# Nanobody mutations against a DUF2384 domain-containing protein

The target is a DUF2384 domain-containing protein from Alphaproteobacteria, and the binder is a nanobody. Residues are numbered sequentially along each chain.

Target: MSAAKSVAAAVSGSIDTAQTRDALEIFSEIAEHWGLSTDQQINLLGSPARSTFFKWKKEGGTLPADTQERLSHIYSIYKALEILLPDTSVADGWMKRSNRAFAGESALERALTGLSGVYEVRRYLDAQRG

Starting nanobody: QVQLQESGGGLVQAGGSLRLSCAASGTIFSINYMGWYRQAPGKERELVAGIKDDGTTSYADSVKSRFTISRDNAKNTVYLQMNSLKPEDTAVYYCAANLLPRSKKFYWGQGTQVTVSS

Predicted complex (target, then binder):
Amino acid sequence: MSAAKSVAAAVSGSIDTAQTRDALEIFSEIAEHWGLSTDQQINLLGSPARSTFFKWKKEGGTLPADTQERLSHIYSIYKALEILLPDTSVADGWMKRSNRAFAGESALERALTGLSGVYEVRRYLDAQRG
Amino acid sequence: QVQLQESGGGLVQAGGSLRLSCAASGTIFSINYMGWYRQAPGKERELVAGIKDDGTTSYADSVKSRFTISRDNAKNTVYLQMNSLKPEDTAVYYCAANLLPRSKKFYWGQGTQVTVSS
């Protein structure tokens, strides 16, 4: 492997400042619909420092791969809810509702435990779509 | 940031055909909706055709049966096949996209001129 070409390819795989700002705008819209607190938003993105979270929203920056994966799952969760639950108020409230599938916890409580919890919620909803 | 690149515009005689393309880039998300809008000088921008990631389409009545929208989700690219073109189809055609259902945030391309001569 050519070291020079491999380094360039690896750097080009990162998302840029404008992409980060756009991604955080989308996340903020989802968070508004779900009624999430700032602390819950920070947790769902992988618990960045508070200053880093607000920097991402205002100026952009480089998102860690973990945060990019979380955003992908959260986006997919939102889309699945739109498909499964045509009533907007039911769809927007679903993440906070107590749920038998999560042992009486909410899907949000499960997602706040970590990336595996976020993925578990996504997988559950994907299974409901058939 | 999300970037939309239109191509395929130009000058064509009435009754002719054109195919517009728009490629989206610059996002880690799939694209929820892509569409074509047009604006003639002094007129409001109007919807021409739209398509969602599940393939659901919509068309303005004025272009139904003459225009066909399609998309390639793997390439985040939308196409507009325009047949039986009329002088009143003359306009700047803009690609538009949003990333999230019920989002008010739309991204727009720079536009491509379509001119239909009689």

Every structure and binding effect described here is inferred by computation; none has been observed in an experiment.

## Tyrosine in place of Pro101

This mutation falls in CDR3 of the starting nanobody, the first working design. The mutant is predicted to bind far worse, so Pro101 stays. In the working design, Pro101 makes a backbone hydrogen bond to the target's Tyr78 and lies against Tyr78, Lys79 and Glu82. With Tyr101 the model finds no dependable placement for the binder. A likely reason is that a bulky, flexible side chain cannot stand in for proline's compact, rigid ring.

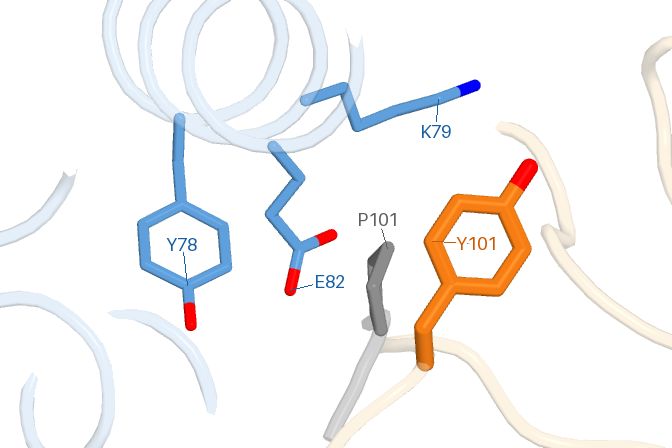
Tyrosine in place of Pro101, with the old side chain in gray, the new one in orange and the target's Tyr78, Lys79 and Glu82 in blue. In every panel, a dashed line is a polar contact in that particular model; the description keeps to bonds found in a majority of the models.

## Threonine, leucine and asparagine in place of Ile31, Asp53 and Pro101

These three mutations fall in CDR1, CDR2 and CDR3 respectively. Together they rank lower than the working design, which is kept. Ile31 has no lasting contact with the target, and Thr31 only grazes Lys79. Asp53 forms a salt bridge with Lys79 that uncharged Leu53 cannot make. Asn101 loses the backbone hydrogen bond to Tyr78 and keeps just a slight touch on Glu82. The last two losses probably matter most, but the mutant does not separate them.

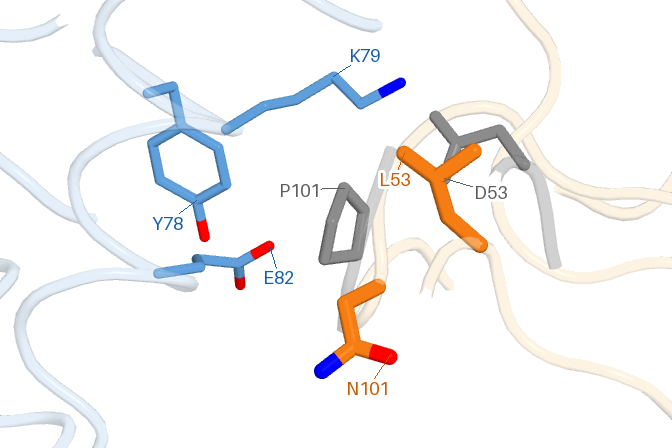
Asparagine in place of Pro101 and leucine in place of Asp53, near the target's Tyr78, Lys79 and Glu82.

## Methionine in place of Ile28

Residue 28 is in CDR1. By the score this mutant is superior, and Met28 enters the working design. Ile28 makes only slight contact with the target's Ile15 and Ala23, whereas Met28 rests against Gln68 and Leu71. Methionine's longer, flexible, greasy side chain may simply reach more of the surface.

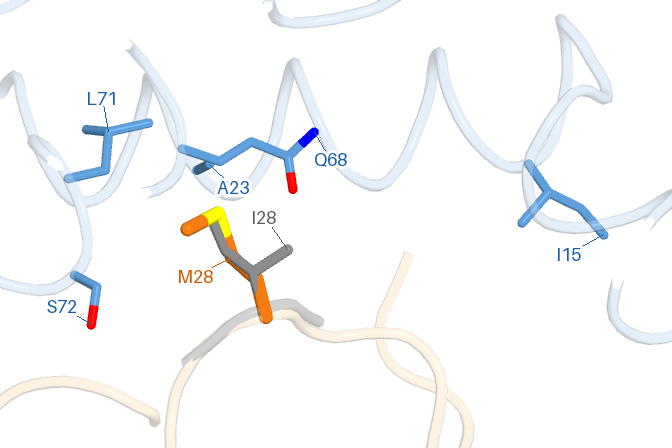
Methionine in place of Ile28, with the target's Ile15, Ala23, Gln68, Leu71 and Ser72.

## Glycine in place of Lys105

Here a CDR3 lysine loses its whole side chain. The calculation disfavors the mutant, and Lys105 remains. Lys105 pairs with the target's Glu25 in a salt bridge, and Gly105 has no steady contact at all. Two new interactions appear elsewhere: a backbone hydrogen bond from Gln1 to Asp22 and a salt bridge from Lys104 to Glu32. They do not seem to make up for the missing positive charge beside Glu25.

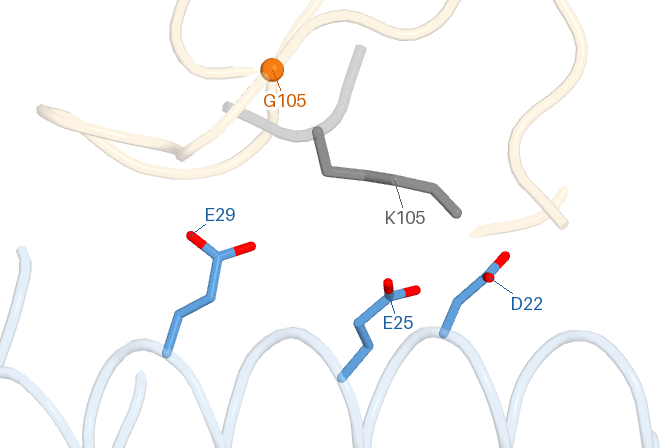
Glycine in place of Lys105, near the target's Asp22, Glu25 and Glu29.

## Threonine, arginine and isoleucine in place of Met28, Asp53 and Pro101

This mutant changes one residue in each CDR, and it comes out far behind in the prediction. The working design is unchanged. No trustworthy pose emerges, so the mutant's own contacts cannot be read. What is at stake is Met28 against Gln68 and Leu71, Asp53's salt bridge with Lys79, and Pro101's contacts with Tyr78, Lys79 and Glu82. Arg53 would set positive charge near positive Lys79, a plausible part of the problem, though the three effects cannot be told apart.

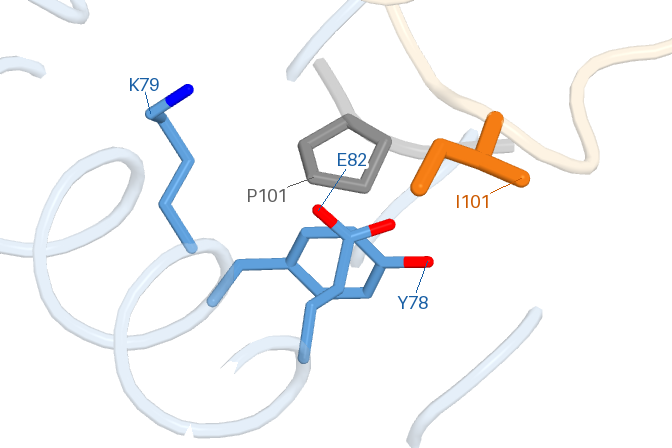
Isoleucine in place of Pro101, near the target's Tyr78, Lys79 and Glu82.

## Proline in place of Ser30

The mutation is in CDR1, next to residue 29. The mutant ranks higher, and Pro30 is carried forward alongside Met28. Ser30 makes two hydrogen bonds to the target's Tyr75, one of them through its backbone. Pro30 keeps the backbone bond and swaps the other for packing against Tyr75. Nearby, the binder's Asn32 gains a hydrogen bond to Lys79. Proline's nonpolar ring probably suits the tyrosine's aromatic face better than serine's small polar group.

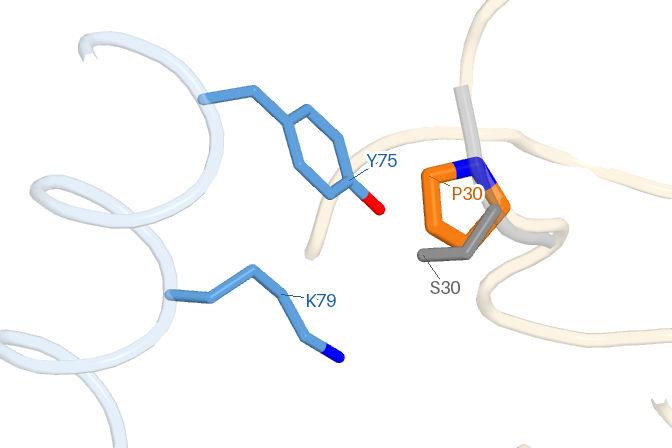
Proline in place of Ser30, with the target's Tyr75 and Lys79.

## Tryptophan in place of Phe29

One large aromatic residue replaces another in CDR1. The mutant is inferior by the score, and Phe29 stays. Both side chains pack against the same target residues: Ala23, Ile26, Leu71 and Tyr75. The only listed loss is Met28's contact with Gln68. That is thin evidence, and the contacts do not really explain the result.

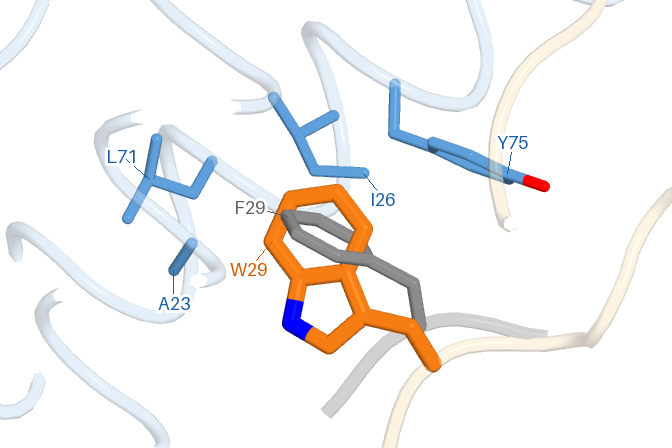
Tryptophan in place of Phe29, against the target's Ala23, Ile26, Leu71 and Tyr75.

## Arginine in place of Leu100

A charged side chain replaces a greasy one in CDR3. This mutant is strongly disfavored by the calculation, and Leu100 is retained. Leu100 packs against the target's Ile26, Ile30, Tyr75 and Tyr78. Arg100 gains a salt bridge with Glu29 but keeps only Tyr75 from that group. Hydrogen bonds made by Val2, Pro101 and Ser103 also disappear. One new ion pair probably cannot repay placing a charge in a largely nonpolar patch.

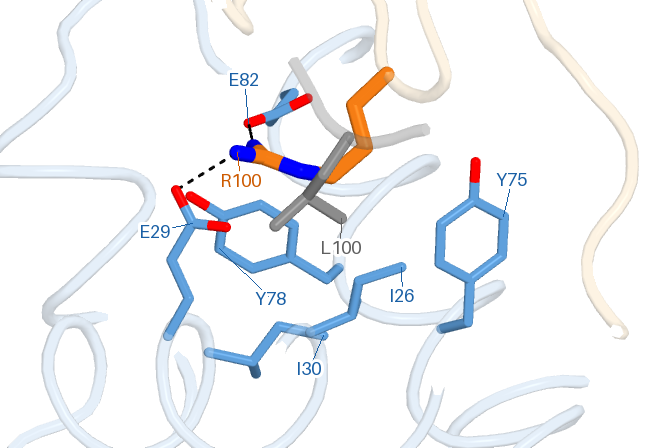
Arginine in place of Leu100, among the target's Ile26, Glu29, Ile30, Tyr75, Tyr78 and Glu82.

## Aspartate, valine and isoleucine in place of Gly26, Thr27 and Leu100

Two mutations are in CDR1 and one is in CDR3. The combination is predicted to bind worse, and none of it is kept. Gly26 and Thr27 make only light contact with the target to begin with; Asp26 still brushes Gln19, and Val27 makes no steady contact. Ile100 keeps Ile26, Tyr75 and Tyr78 but gives up Ile30. Lys104 gains a backbone hydrogen bond to Glu29, while Leu99 loses its own to Tyr75 and Met28 leaves Gln68. Which mutation does the harm is not resolved.

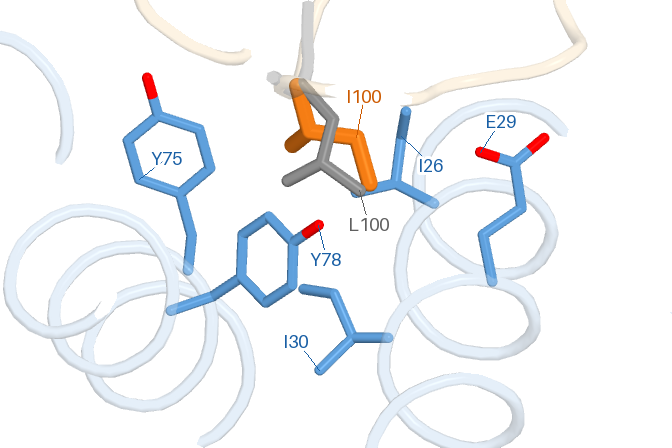
Isoleucine in place of Leu100, near the target's Ile26, Glu29, Ile30, Tyr75 and Tyr78.

## Tryptophan, tyrosine and isoleucine in place of Phe29, Leu99 and Leu100

One CDR1 mutation joins two neighbors in CDR3. The mutant comes out ahead in the prediction, and all three mutations are carried forward. The binder shifts on the target, and Trp29 now also reaches Ile15 and Ser72, with a hydrogen bond to Ser72. Tyr99 still packs against Ile26 but lacks Leu99's backbone hydrogen bond to Tyr75. Ile100 keeps all of Leu100's packing partners. Tryptophan's size may pay off in this new placement, but the gain belongs to the set, not to any one member.

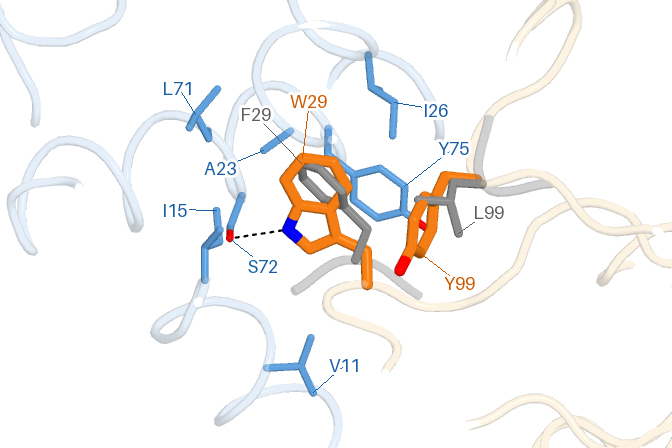
Tryptophan in place of Phe29 and tyrosine in place of Leu99, with the target's Val11, Ile15, Ala23, Ile26, Leu71, Ser72 and Tyr75.

## Glycine, threonine and tyrosine in place of Pro30, Tyr99 and Ile100

The mutations again span CDR1 and CDR3. By the score the mutant is far inferior, and the working design stands. Gly30 loses both of Pro30's contacts with Tyr75. Thr99 gives up packing on Ile26 for a backbone hydrogen bond to Tyr75. Tyr100 gains a hydrogen bond to Glu29 but no longer packs against Ile30. Hydrogen bonds from Trp29 to Ser72 and from Asn32 to Lys79 vanish too. Lost nonpolar contact is a reasonable suspect, with the blame unassigned.

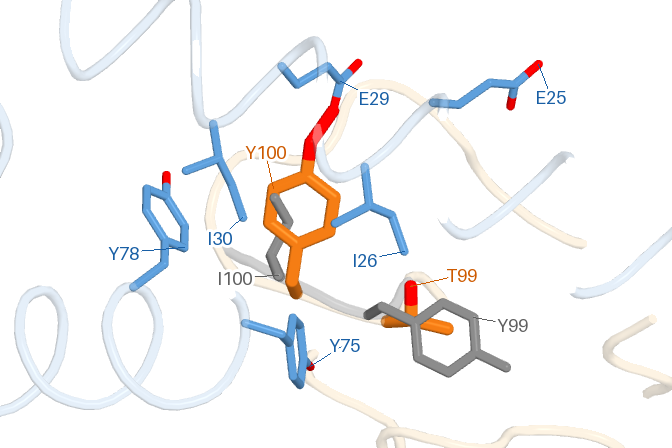
Tyrosine in place of Ile100 and threonine in place of Tyr99, near the target's Glu25, Ile26, Glu29, Ile30, Tyr75 and Tyr78.

## Alanine in place of Ile100

This mutation trims a single CDR3 side chain. The mutant ranks lower, so Ile100 stays. Ile100 packs against the target's Ile26, Ile30, Tyr75 and Tyr78; Ala100 reaches only the two tyrosines. Tyr99 gains a backbone hydrogen bond to Tyr75, but contacts made by Trp29, Pro30 and Asn32 fall away. Alanine is probably too small to fill the space between the target's isoleucines and tyrosines.

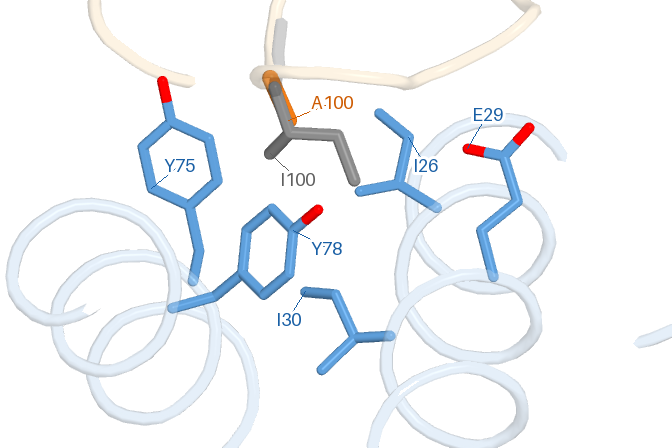
Alanine in place of Ile100, among the target's Ile26, Glu29, Ile30, Tyr75 and Tyr78.

## Isoleucine in place of Pro101

Isoleucine is now tested by itself at this CDR3 position. The calculation disfavors it, and Pro101 remains. Its backbone hydrogen bond to Tyr78 is gone, and Ile101 merely skims Glu82. The binder also shifts: Asn32 and Tyr99 pick up new contacts, while Trp29 loses its hydrogen bond to Ser72 and Pro30 its packing on Tyr75. Isoleucine is greasy too, so proline's rigidity may be what counts.

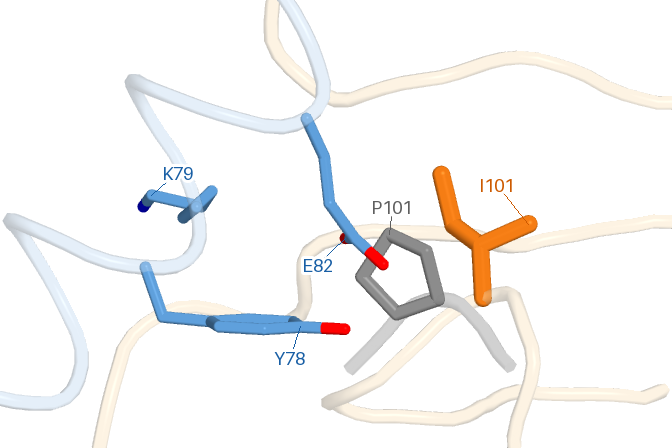
Isoleucine in place of Pro101, near the target's Tyr78, Lys79 and Glu82.

## Serine, arginine and isoleucine in place of Gly26, Trp29 and Pro101

Two CDR1 mutations accompany one in CDR3. The mutant is predicted to bind far worse, and nothing changes in the working design. The model gives no reliable pose. Gly26's backbone hydrogen bond to Gln19, Trp29's broad packing and Pro101's contacts are all put at risk. A charged arginine is a poor match for the mostly nonpolar surroundings of Trp29, which may contribute.

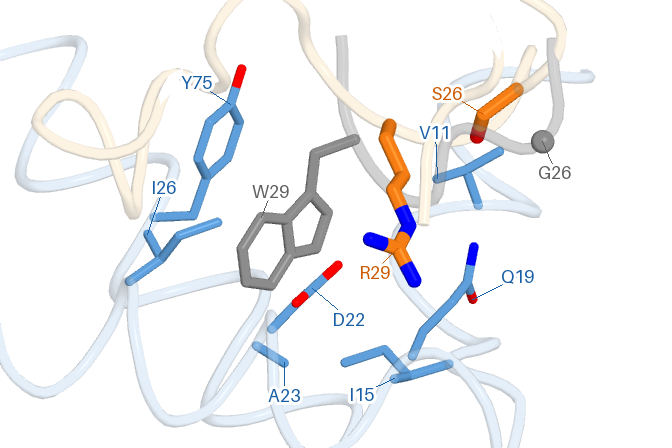
Arginine in place of Trp29 and serine in place of Gly26, laid onto the earlier design's pose, with the target's Val11, Ile15, Gln19, Asp22, Ala23, Ile26 and Tyr75.

## Leucine in place of Asp53

This CDR2 mutation is now seen alone. The mutant falls behind in the prediction, and Asp53 is kept. Its salt bridge with the target's Lys79 is replaced by a glancing touch from Leu53, and Asn32 loses its hydrogen bond to the same lysine. The likely cause is the loss of a negative charge opposite a positive one.

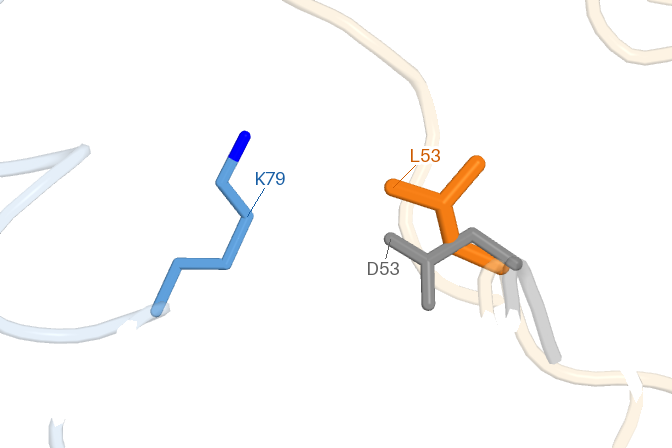
Leucine in place of Asp53, beside the target's Lys79.

## Serine in place of Trp29

A small polar side chain replaces the large CDR1 aromatic. The mutant ranks far lower, and Trp29 stays. Trp29 packs against Ile15, Ala23, Ile26, Leu71, Ser72 and Tyr75; Ser29 has only a faint contact with Tyr75. Pro30 loses its contacts with Tyr75, and Met28 leaves Ile15. Serine probably has too little nonpolar surface to cover this patch.

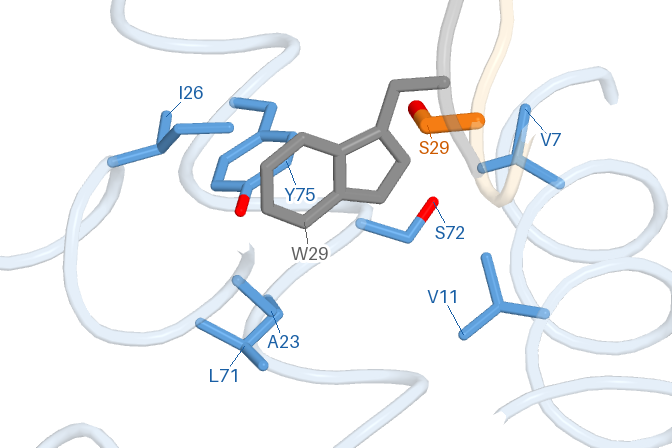
Serine in place of Trp29, with the target's Val7, Val11, Ala23, Ile26, Leu71, Ser72 and Tyr75.

## Phenylalanine in place of Trp29

The original CDR1 aromatic returns, now beside Pro30, Tyr99 and Ile100. The mutant is inferior by the score, and Trp29 remains. Phe29 keeps Ala23, Ile26, Leu71 and Tyr75 but loses Ile15 and Ser72. Contacts from Gly26 to Gln19, and from Met28 and Lys105 to Asp22, go as well. In this setting the larger ring system appears to cover more of the target.

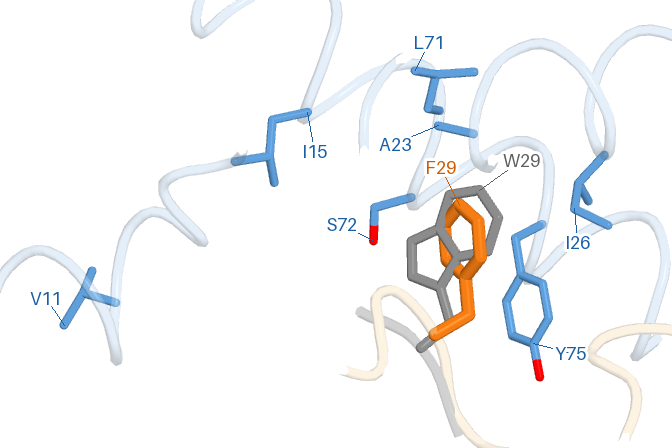
Phenylalanine in place of Trp29, with the target's Val11, Ile15, Ala23, Ile26, Leu71, Ser72 and Tyr75.

## Tryptophan in place of Asn32

The mutation is near the end of CDR1. The calculation finds the mutant about equal to the working design, which keeps Asn32. Asn32 makes a hydrogen bond to the target's Lys79, and Trp32 packs against that lysine instead. The two kinds of contact may roughly offset each other.

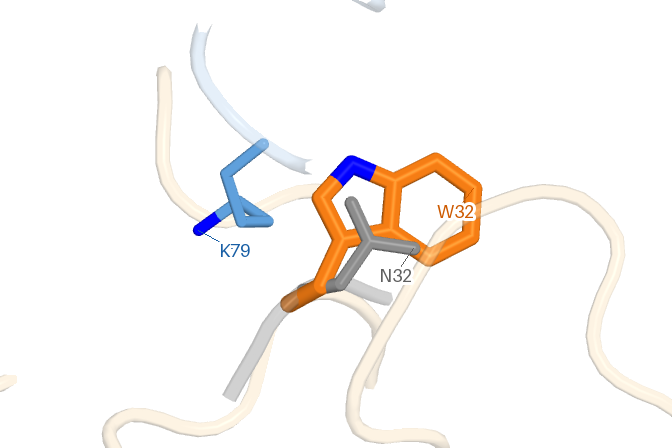
Tryptophan in place of Asn32, beside the target's Lys79.

## The final design

The best design overall is the last working design. It carries Met28, Trp29, Pro30, Tyr99 and Ile100, and it ranks far higher than the starting nanobody.

Final nanobody: QVQLQESGGGLVQAGGSLRLSCAASGTMWPINYMGWYRQAPGKERELVAGIKDDGTTSYADSVKSRFTISRDNAKNTVYLQMNSLKPEDTAVYYCAANYIPRSKKFYWGQGTQVTVSS

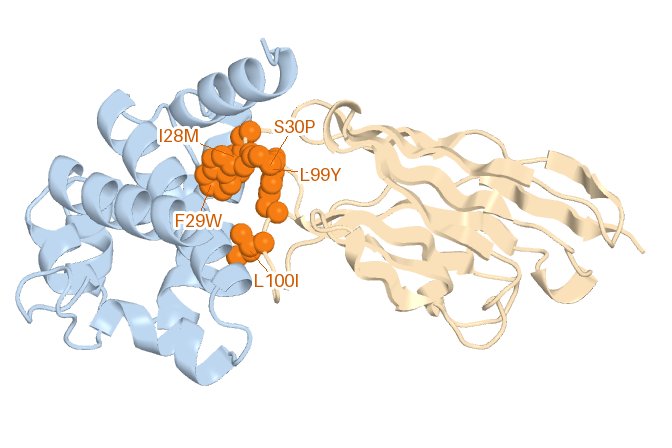
The whole final complex, with the target in pale blue, the binder in pale orange, and the side chains that differ from the start as orange spheres.

## What this target wants from a binder

The predictions favor a nonpolar core flanked by charge. At the core, binder residues 29 and 100 cover the target's Ile26, Leu71, Tyr75 and Tyr78. Position 29 wants a large aromatic: tryptophan in the final setting, though phenylalanine was preferred before residues 99 and 100 changed. Serine there is heavily penalized. Position 100 wants a mid-sized greasy side chain; alanine is too small and arginine far worse, while leucine and isoleucine were never compared alone.

Around that core, methionine is favored over isoleucine at position 28, and proline over serine at 30, against Tyr75. Pro101 is best left alone: tyrosine and isoleucine each fail singly, and asparagine appears only in a losing combination. The benefit of Tyr99 is not isolated.

At the edges, charge should be complementary. Asp53 suits Lys79, and Lys105 suits the acidic Asp22 and Glu25. Arg102, never varied, forms salt bridges with Glu82 and Asp92, so keeping it is prudent. Position 32 tolerates either asparagine or tryptophan. The things to avoid are charge in the core, undersized side chains at 29 and 100, and the loss of charged partners at the rim.